# Mutating a minibinder against 1,4-dihydroxy-2-naphthoyl-CoA hydrolase

Target, 1,4-dihydroxy-2-naphthoyl-CoA hydrolase from Planctomycetota: MPFPFETLRRVEFRDTDAAGIMHFSVYFTFMEEAEHEMLRSVGLSVYMEHEGAALSWPRVSVNCDYSKAVKFEDEIRIEAGLERIGNRSATYLFRFSRGEEVVATGRITSVCCRLEHDQPPRSQPIPAAIAARLAPLVMSE

Starting binder, 64 residues: GDTEEVRVRSKDGRLYRLVITRVPEAKDPNERYTVVIVDEDDNGRIVKVASEAEVQAIIRELAQ

A model of the two together, with the target as the first chain:
């Protein structure tokens, strides 16, 4: 399954726990950073607007499955893509590798919402212009 | 490229939203027409085709 985007991160001292192993929670920060880099690569910003309204993408599900420990100064390749795009939601897939070795796999599902004055955020269909920009990131079968 | 949104209702009442991106000058014929197809159950898929006729065939098939 080819990923349309990749980036690199080095495990720093602040990322590790008392055992010198990358803390499990750092994967989620890395996933969010990779997602934002990928969006920028297709001309989208983390600050999306549509027809004068700010859009937000609250996370409705996040997970990461860890298969191998990663330690201080390891270089991690993060591959990212869209596993699926729906009418209102998108699921991102992330694969973490050290060299040729896969060390973790993660997913983030977010829902497109419009911020309205004096109202809770309300989900809405992904605007066509944004869906068109996201389409190249959707991983093919 | 040119982006168009089309809504299609099937005979059994299902509603689809299509987002169609047209780049007829693309070197790869399979990059000339991209159709994102989503429904009210948040299912989605992407179909890439080489011609406008194929785009219209997708619309007609969904409308059945």
């Amino acid at each position: 399954m080819p990923f349309p985007f990749e980036t690199l991160r080095r495990v720093e001292f602040r990322d590790t726990d008392a055992a010198g192993i990358m803390h499990f929670s750092v994967y989620f920060t890395f996933m969010e950073e990779a997602e934002h880099e990928m969006l920028r690569s297709v001309g989208l910003s983390v600050y999306m607007e549509h027809e004068g309204a700010a859009l937000s993408w609250p996370r409705v599900s996040v997970n990461c499955d860890y298969s191998k420990a990663v330690k201080f100064e390891d270089e991690i390749r993060i591959e990212a893509g869209l596993e699926r795009i729906g009418n209102r939601s998108a699921t991102y897939l992330f694969r973490f590798s050290r060299g040729e070795e896969v060390v973790a796999t993660g997913r983030i599902t977010s829902v497109c919402c419009r911020l309205e004055h004096d109202q809770p955020p309300r989900s809405q269909p992904i605007p066509a212009a944004i869906a068109a920009r996201l389409a190249p990131l959707v991983m093919s079968e | 490229g040119d982006t168009e949104e089309v809504r299609v209702r099937s005979k059994d009442g299902r509603l689809y939203r299509l987002v169609i991106t047209r780049v007829p000058e693309a070197k790869d014929p399979n990059e000339r027409y991209t159709v994102v197809i989503v429904d009210e159950d948040d299912n989605g898929r992407i179909v890439k085709v080489a011609s406008e006729a194929e785009v219209q065939a997708i619309i007609r098939e969904l409308a059945q």

The site spans two parts of the target. One is a strand-and-loop segment from Arg84 to Ser89, rich in hydrogen-bonding groups. The other is a mostly nonpolar stretch from Pro125 to Val138, which includes a helix bearing Ala128, Ala131, Ala132 and Ala135. The starting binder meets the site with its strands: Arg17 and Asp42 make polar contacts, while Thr3, Val19, Val38 and Ile46 rest against the surface.

All structures here are predicted, and each binding outcome is computed from them rather than measured. Every step starts from the best design so far and is judged against it.

## Step 1: R17F

Binder Arg17, on strand 2, hydrogen-bonds to target Asn87 and to the backbone of Asn87 and Ile126. R17F — predicted call: far worse. The variant cannot be placed reliably on the target. A phenyl ring has no hydrogen-bond donors, so it probably gives up a link between the two parts of the site. Arg17 stays.

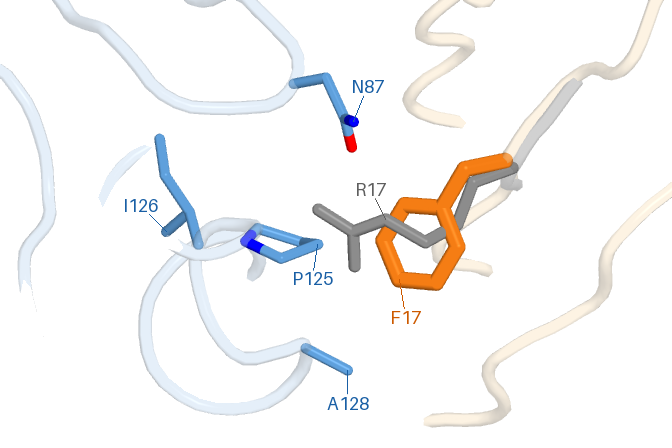
R17F laid onto the earlier design's pose, with the old side chain in gray, the new one in orange, and target Asn87, Pro125, Ile126 and Ala128 in blue. Throughout, dashed lines are the polar contacts of just the one model drawn; the text counts only contacts that most of the models share.

## Step 2: I46M

Binder Ile46, on strand 4, sits against target Ile85, Ala135 and Val138. I'd call I46M a heavy loser for predicted binding, with no convincing bound arrangement. Methionine is also hydrophobic, so the likely problem is shape: it is longer and more flexible, and it lacks the β-branching that suits a strand. Ile46 stays.

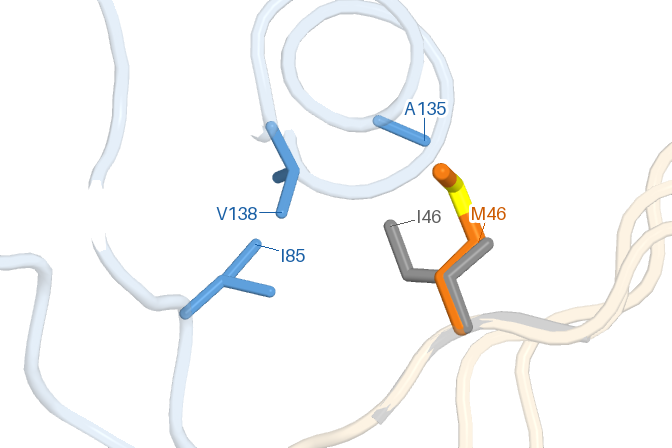
I46M overlaid on the earlier pose, beside target Ile85, Ala135 and Val138.

## Step 3: Q56P

Binder Gln56 lies in helix 1 and has no consistent contact with the target. Against the target, Q56P makes for a far worse predicted binder, whose position is left uncertain. Contacts do not explain this. Proline lacks the backbone NH that a helix needs, and may disturb the fold that supports the binding strands. The mutation is dropped.

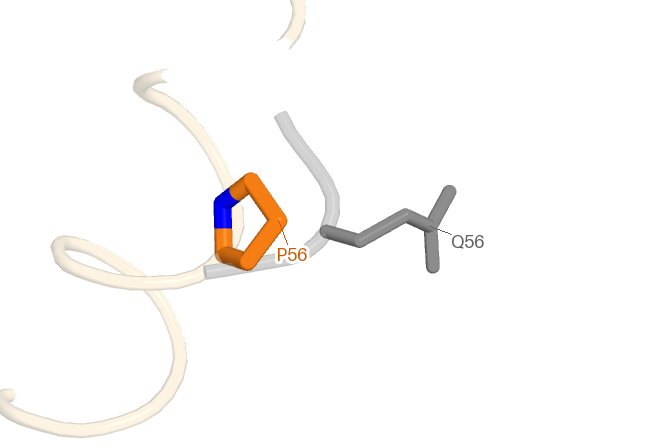
Q56P, with no target residue near enough to draw.

## Step 4: V38A and N43H

Binder Val38, on strand 3, covers target Gly86 and Asn87, while binder Asn43, on strand 4, only grazes Gly86. V38A with N43H — computed call: far worse. No dependable complex emerges. Alanine may cover too little of the target loop, and histidine may fit poorly beside it, but their effects cannot be separated. Neither is kept.

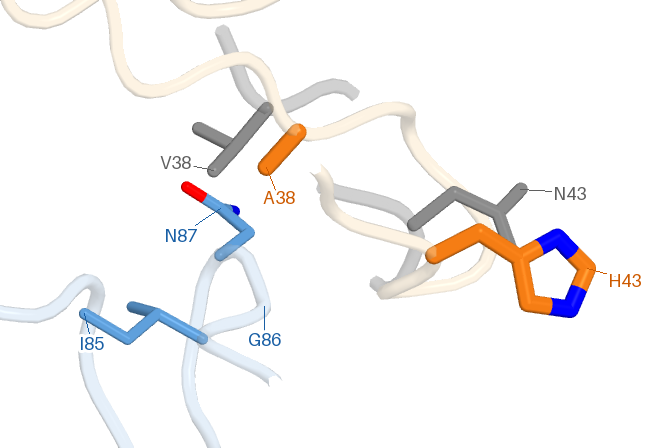
V38A and N43H near target Ile85, Gly86 and Asn87.

## Step 5: D42G and K48A

Binder Asp42, on strand 4, forms a salt bridge and a backbone hydrogen bond with target Arg84. It also lies against Gly86 and hydrogen-bonds to Ser89 and to the target backbone from Asn87 to Ser89. Binder Lys48, on the same strand, has no regular target partner.

I'd call D42G with K48A a loser for modelled binding by a wide margin. The variant has no well-defined place on the target. Losing the aspartate's polar network is the likelier cause, though this pair does not isolate it. Both mutations are dropped.

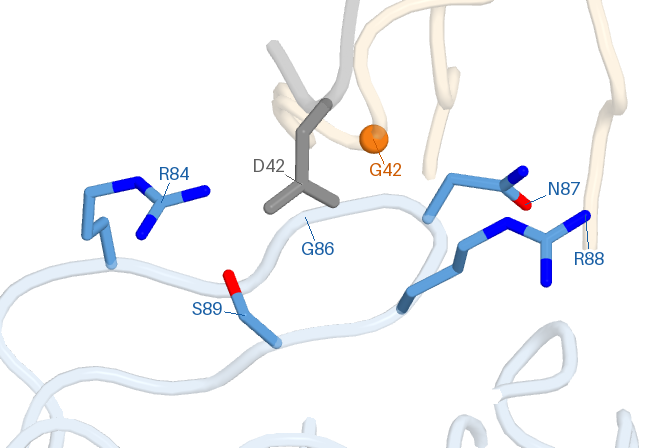
D42G overlaid on the earlier pose, with target Arg84, Gly86, Asn87, Arg88 and Ser89.

## Step 6: T3V

Binder Thr3, on strand 1, touches target Ala128. Against the target, T3V makes for a better predicted binder. Val3 keeps that contact and also reaches Ala132, one helical turn along. Valine has nearly the shape of threonine, with a methyl in place of the hydroxyl, which plausibly suits an alanine surface. T3V is carried forward.

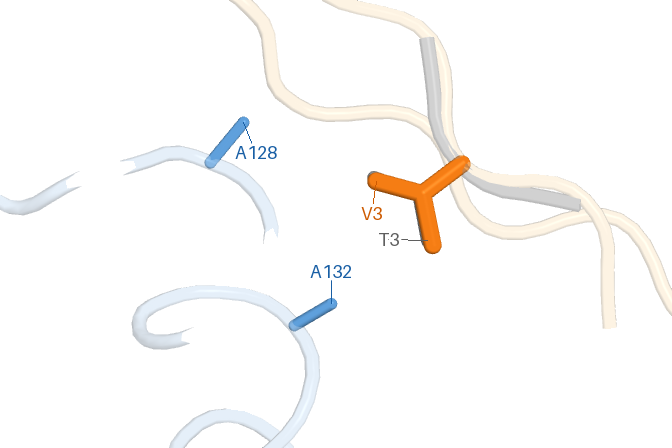
T3V beside target Ala128 and Ala132.

## Step 7: V38F

Binder Val38 lies over target Gly86 and Asn87. V38F — predicted call: better. Phe38 retains both contacts and extends to target Ile85 and Ala131, and binder Gly44 gains a backbone-to-backbone hydrogen bond with Ile85. The ring appears to fill space between the target's loop and helix, perhaps seating the binder so that the backbones can pair. V38F joins T3V in the best design so far.

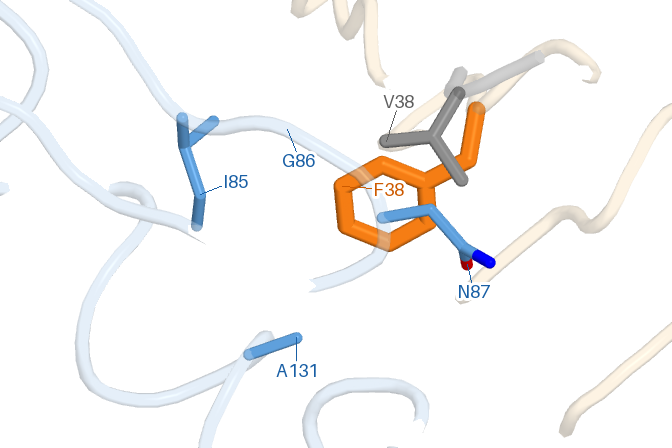
V38F among target Ile85, Gly86, Asn87 and Ala131.

## Step 8: D39A

Binder Asp39, on strand 3, makes only glancing contact with target Asn87. I'd call D39A a big loser for predicted binding, and no trustworthy placement results. So faint a contact does not account for the loss. The aspartate might help shape the binder's own chain on the way to Asp42. Asp39 stays.

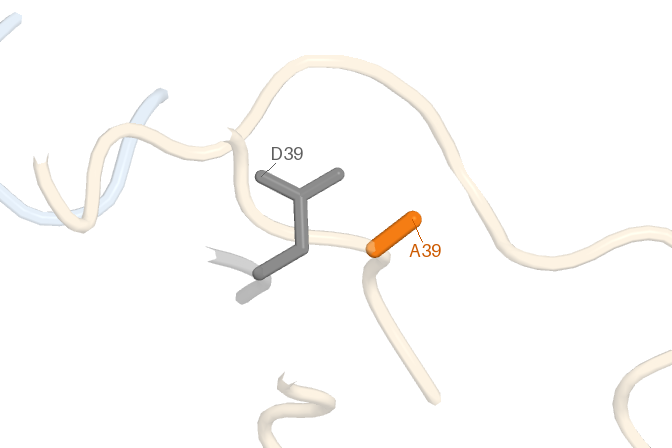
D39A overlaid on the earlier pose, with no target residue close enough to show.

## Step 9: D42T

Binder Asp42 still pairs with target Arg84, touches Gly86, and hydrogen-bonds to Ser89 and the backbone of Asn87 and Arg88. Against the target, D42T makes for a much worse modelled binder, with no settled binding mode. This time position 42 changes alone. Threonine is polar but uncharged, and its hydroxyl probably cannot replace a carboxylate that serves several partners. Asp42 stays.

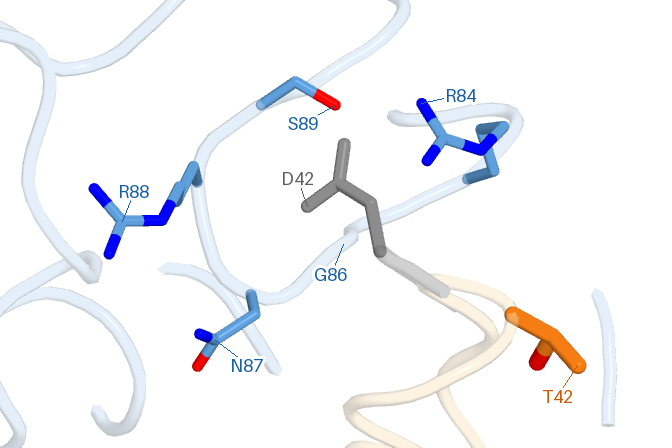
D42T overlaid on the earlier pose, facing target Arg84 and Gly86 through Ser89.

## Step 10: F38Q

Binder Phe38 contacts target Ile85, Gly86, Asn87 and Ala131. F38Q — computed call: far worse. Gln38 stays against Gly86 and Asn87 and adds a hydrogen bond to the Gly86 backbone, but loses Ile85 and Ala131. The salt bridge from binder Asp42 to target Arg84 also goes, as does the backbone bond from binder Gly44 to target Ile85. The new hydrogen bond seems a poor trade for nonpolar bulk. Phe38 stays.

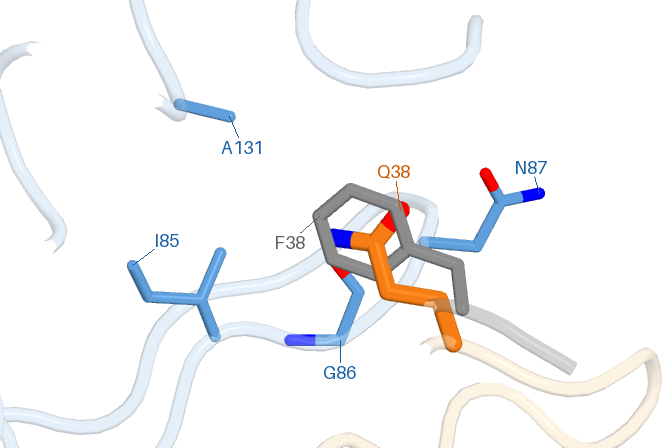
F38Q with target Ile85, Gly86, Asn87 and Ala131.

## Step 11: N43I

Binder Asn43 now brushes target Ile85, Gly86 and Asn87. I'd call N43I a loser for predicted binding. Ile43 remains marginally in touch with Ile85 and Gly86, and binder Glu5 picks up a contact with target Ala128. These small shifts do not explain the decline. Asparagine tolerates backbone angles that isoleucine resists, which could matter between binder Asp42 and Gly44. Asn43 stays.

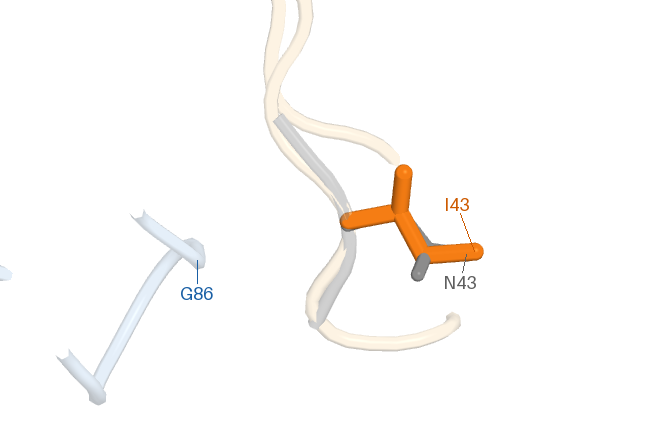
N43I next to target Gly86.

## Step 12: F38W and D42N

Binder Phe38 spans from target Ile85, Gly86 and Asn87 to Ala131, and binder Asp42 holds its polar network between target Arg84 and Ser89. Against the target, F38W with D42N makes for a far worse predicted binder.

Trp38 keeps the ring's partners and adds hydrogen bonds to the backbone of target Ile85 and Gly86, while binder Thr21 reaches target Ala132. Asn42 touches Gly86 and Asn87 and bonds to the Asn87 backbone, but the links to target Arg84, Arg88 and Ser89 are gone. Binder Gly44 also loses its bond to Ile85. The missing charge, the larger ring or both could be responsible. Neither mutation is kept.

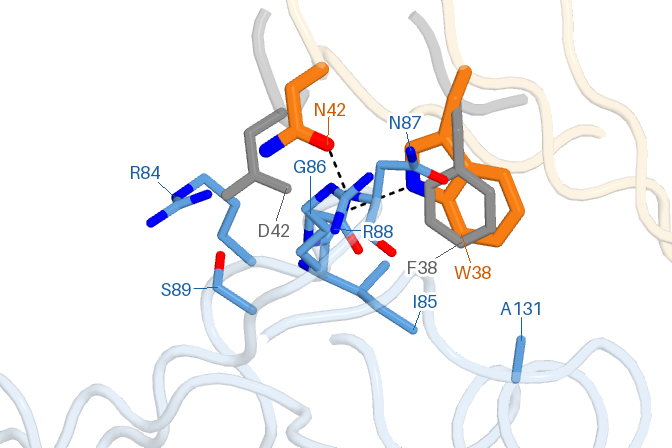
F38W and D42N with target Arg84 through Ser89 and Ala131.

## Step 13: R7F and V36I

Binder Arg7, on strand 1, has no persistent target contact, and binder Val36, on strand 3, only just reaches target Ala135. R7F with V36I — predicted call: better. Ile36 rests against target Ala131 and Ala135, while Phe7 still lacks a regular partner. Isoleucine's extra carbon plausibly closes a gap to the helix, but a contribution from R7F cannot be excluded. Both enter the best design so far.

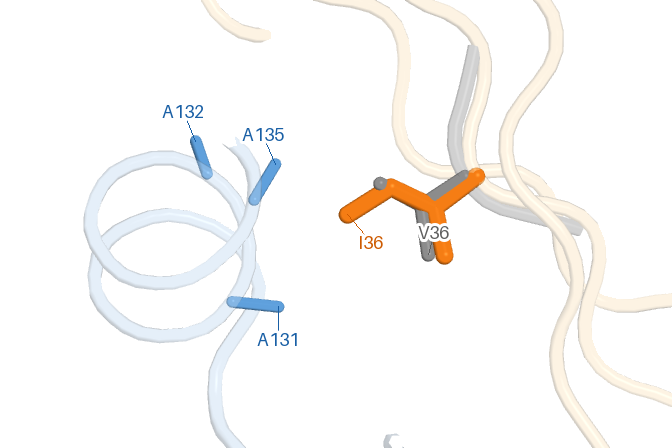
V36I facing target Ala131, Ala132 and Ala135.

## Step 14: I36T

Binder Ile36 leans on target Ala131 and Ala135. I'd call I36T a loser for computed binding. Thr36 retains only a faint contact with Ala135, although binder Val19 gains one with target Ala132. Since Phe7 is unchanged, position 36 matters in its own right, and threonine is probably too short and too polar for it. Ile36 stays.

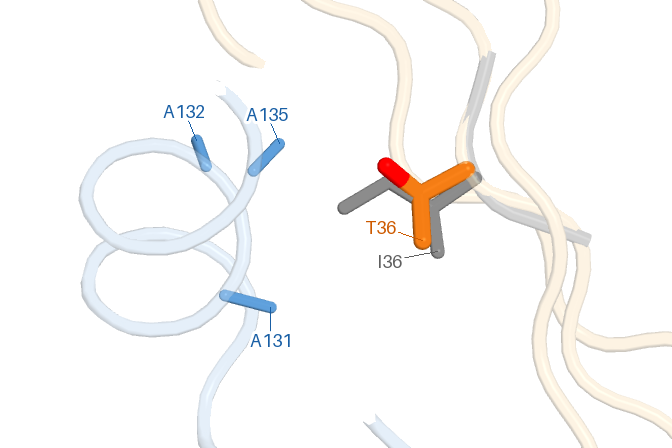
I36T beside target Ala131, Ala132 and Ala135.

## Step 15: R17I

Binder Arg17 hydrogen-bonds to target Asn87 and the Ile126 backbone. Against the target, R17I makes for a far worse predicted binder, and its placement becomes unreliable. Isoleucine suits a strand, but like phenylalanine it offers no side-chain hydrogen bonds. The added nonpolar contacts elsewhere apparently cannot compensate. Arg17 stays.

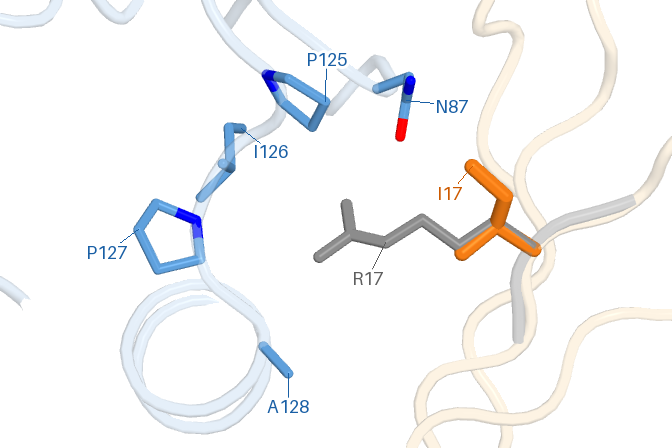
R17I overlaid on the earlier pose, near target Asn87 and Pro125 through Ala128.

## Step 16: F38H

Binder Phe38 sits among target Ile85, Gly86, Asn87 and Ala131. F38H — modelled call: far worse. Like glutamine, His38 touches Gly86 and Asn87 and bonds to the Gly86 backbone, but gives up Ile85 and Ala131. The bond from binder Gly44 to target Ile85 again disappears. An aromatic ring alone seems insufficient when it is smaller and more polar. Phe38 stays.

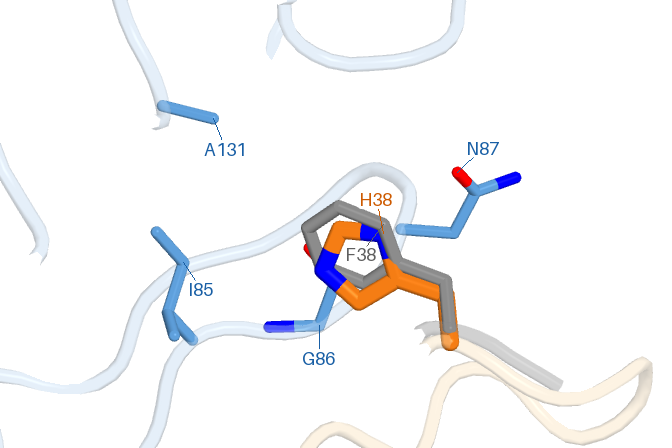
F38H among target Ile85, Gly86, Asn87 and Ala131.

## The resulting design: T3V, R7F, V36I and V38F

The best design overall comes from step 13. Its predicted binding is far better than that of the starting binder, and its interface is modelled with confidence.

Final sequence: GDVEEVFVRSKDGRLYRLVITRVPEAKDPNERYTVIIFDEDDNGRIVKVASEAEVQAIIRELAQ

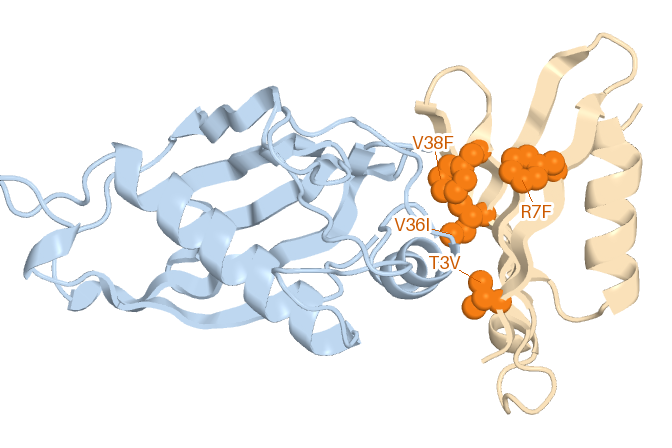
The whole final complex, with the target in pale blue, the binder in pale orange, and side chains that differ from the start as orange spheres.

## What this target wants from a binder

At the target's Arg84–Ser89 segment, the predictions favor specific polar partners. Binder Asp42 supplies a carboxylate for Arg84 and the neighboring hydrogen-bond donors, and binder Arg17 links target Asn87 to the Ile126 backbone. Every variant lacking either residue fares far worse.

Along the target's alanine-rich helix, they favor branched nonpolar side chains: valine at binder position 3 and isoleucine at 36 and 46, alongside Val19, which is never varied. Between the two parts of the site, they favor phenylalanine at 38, which reaches both target Ile85 and Ala131 and comes with a backbone hydrogen bond from binder Gly44. Binder Phe7 is retained, but its own value is unknown.

The predictions argue against polar replacements at binder positions 36 and 38, even where a new hydrogen bond forms, and against methionine at 46, nonpolar residues at 17 and loss of the charge at 42. They also favor keeping binder Asp39 and Asn43 and avoiding proline at helix position 56. These residues touch the target little or not at all, but may hold the binding surface in shape.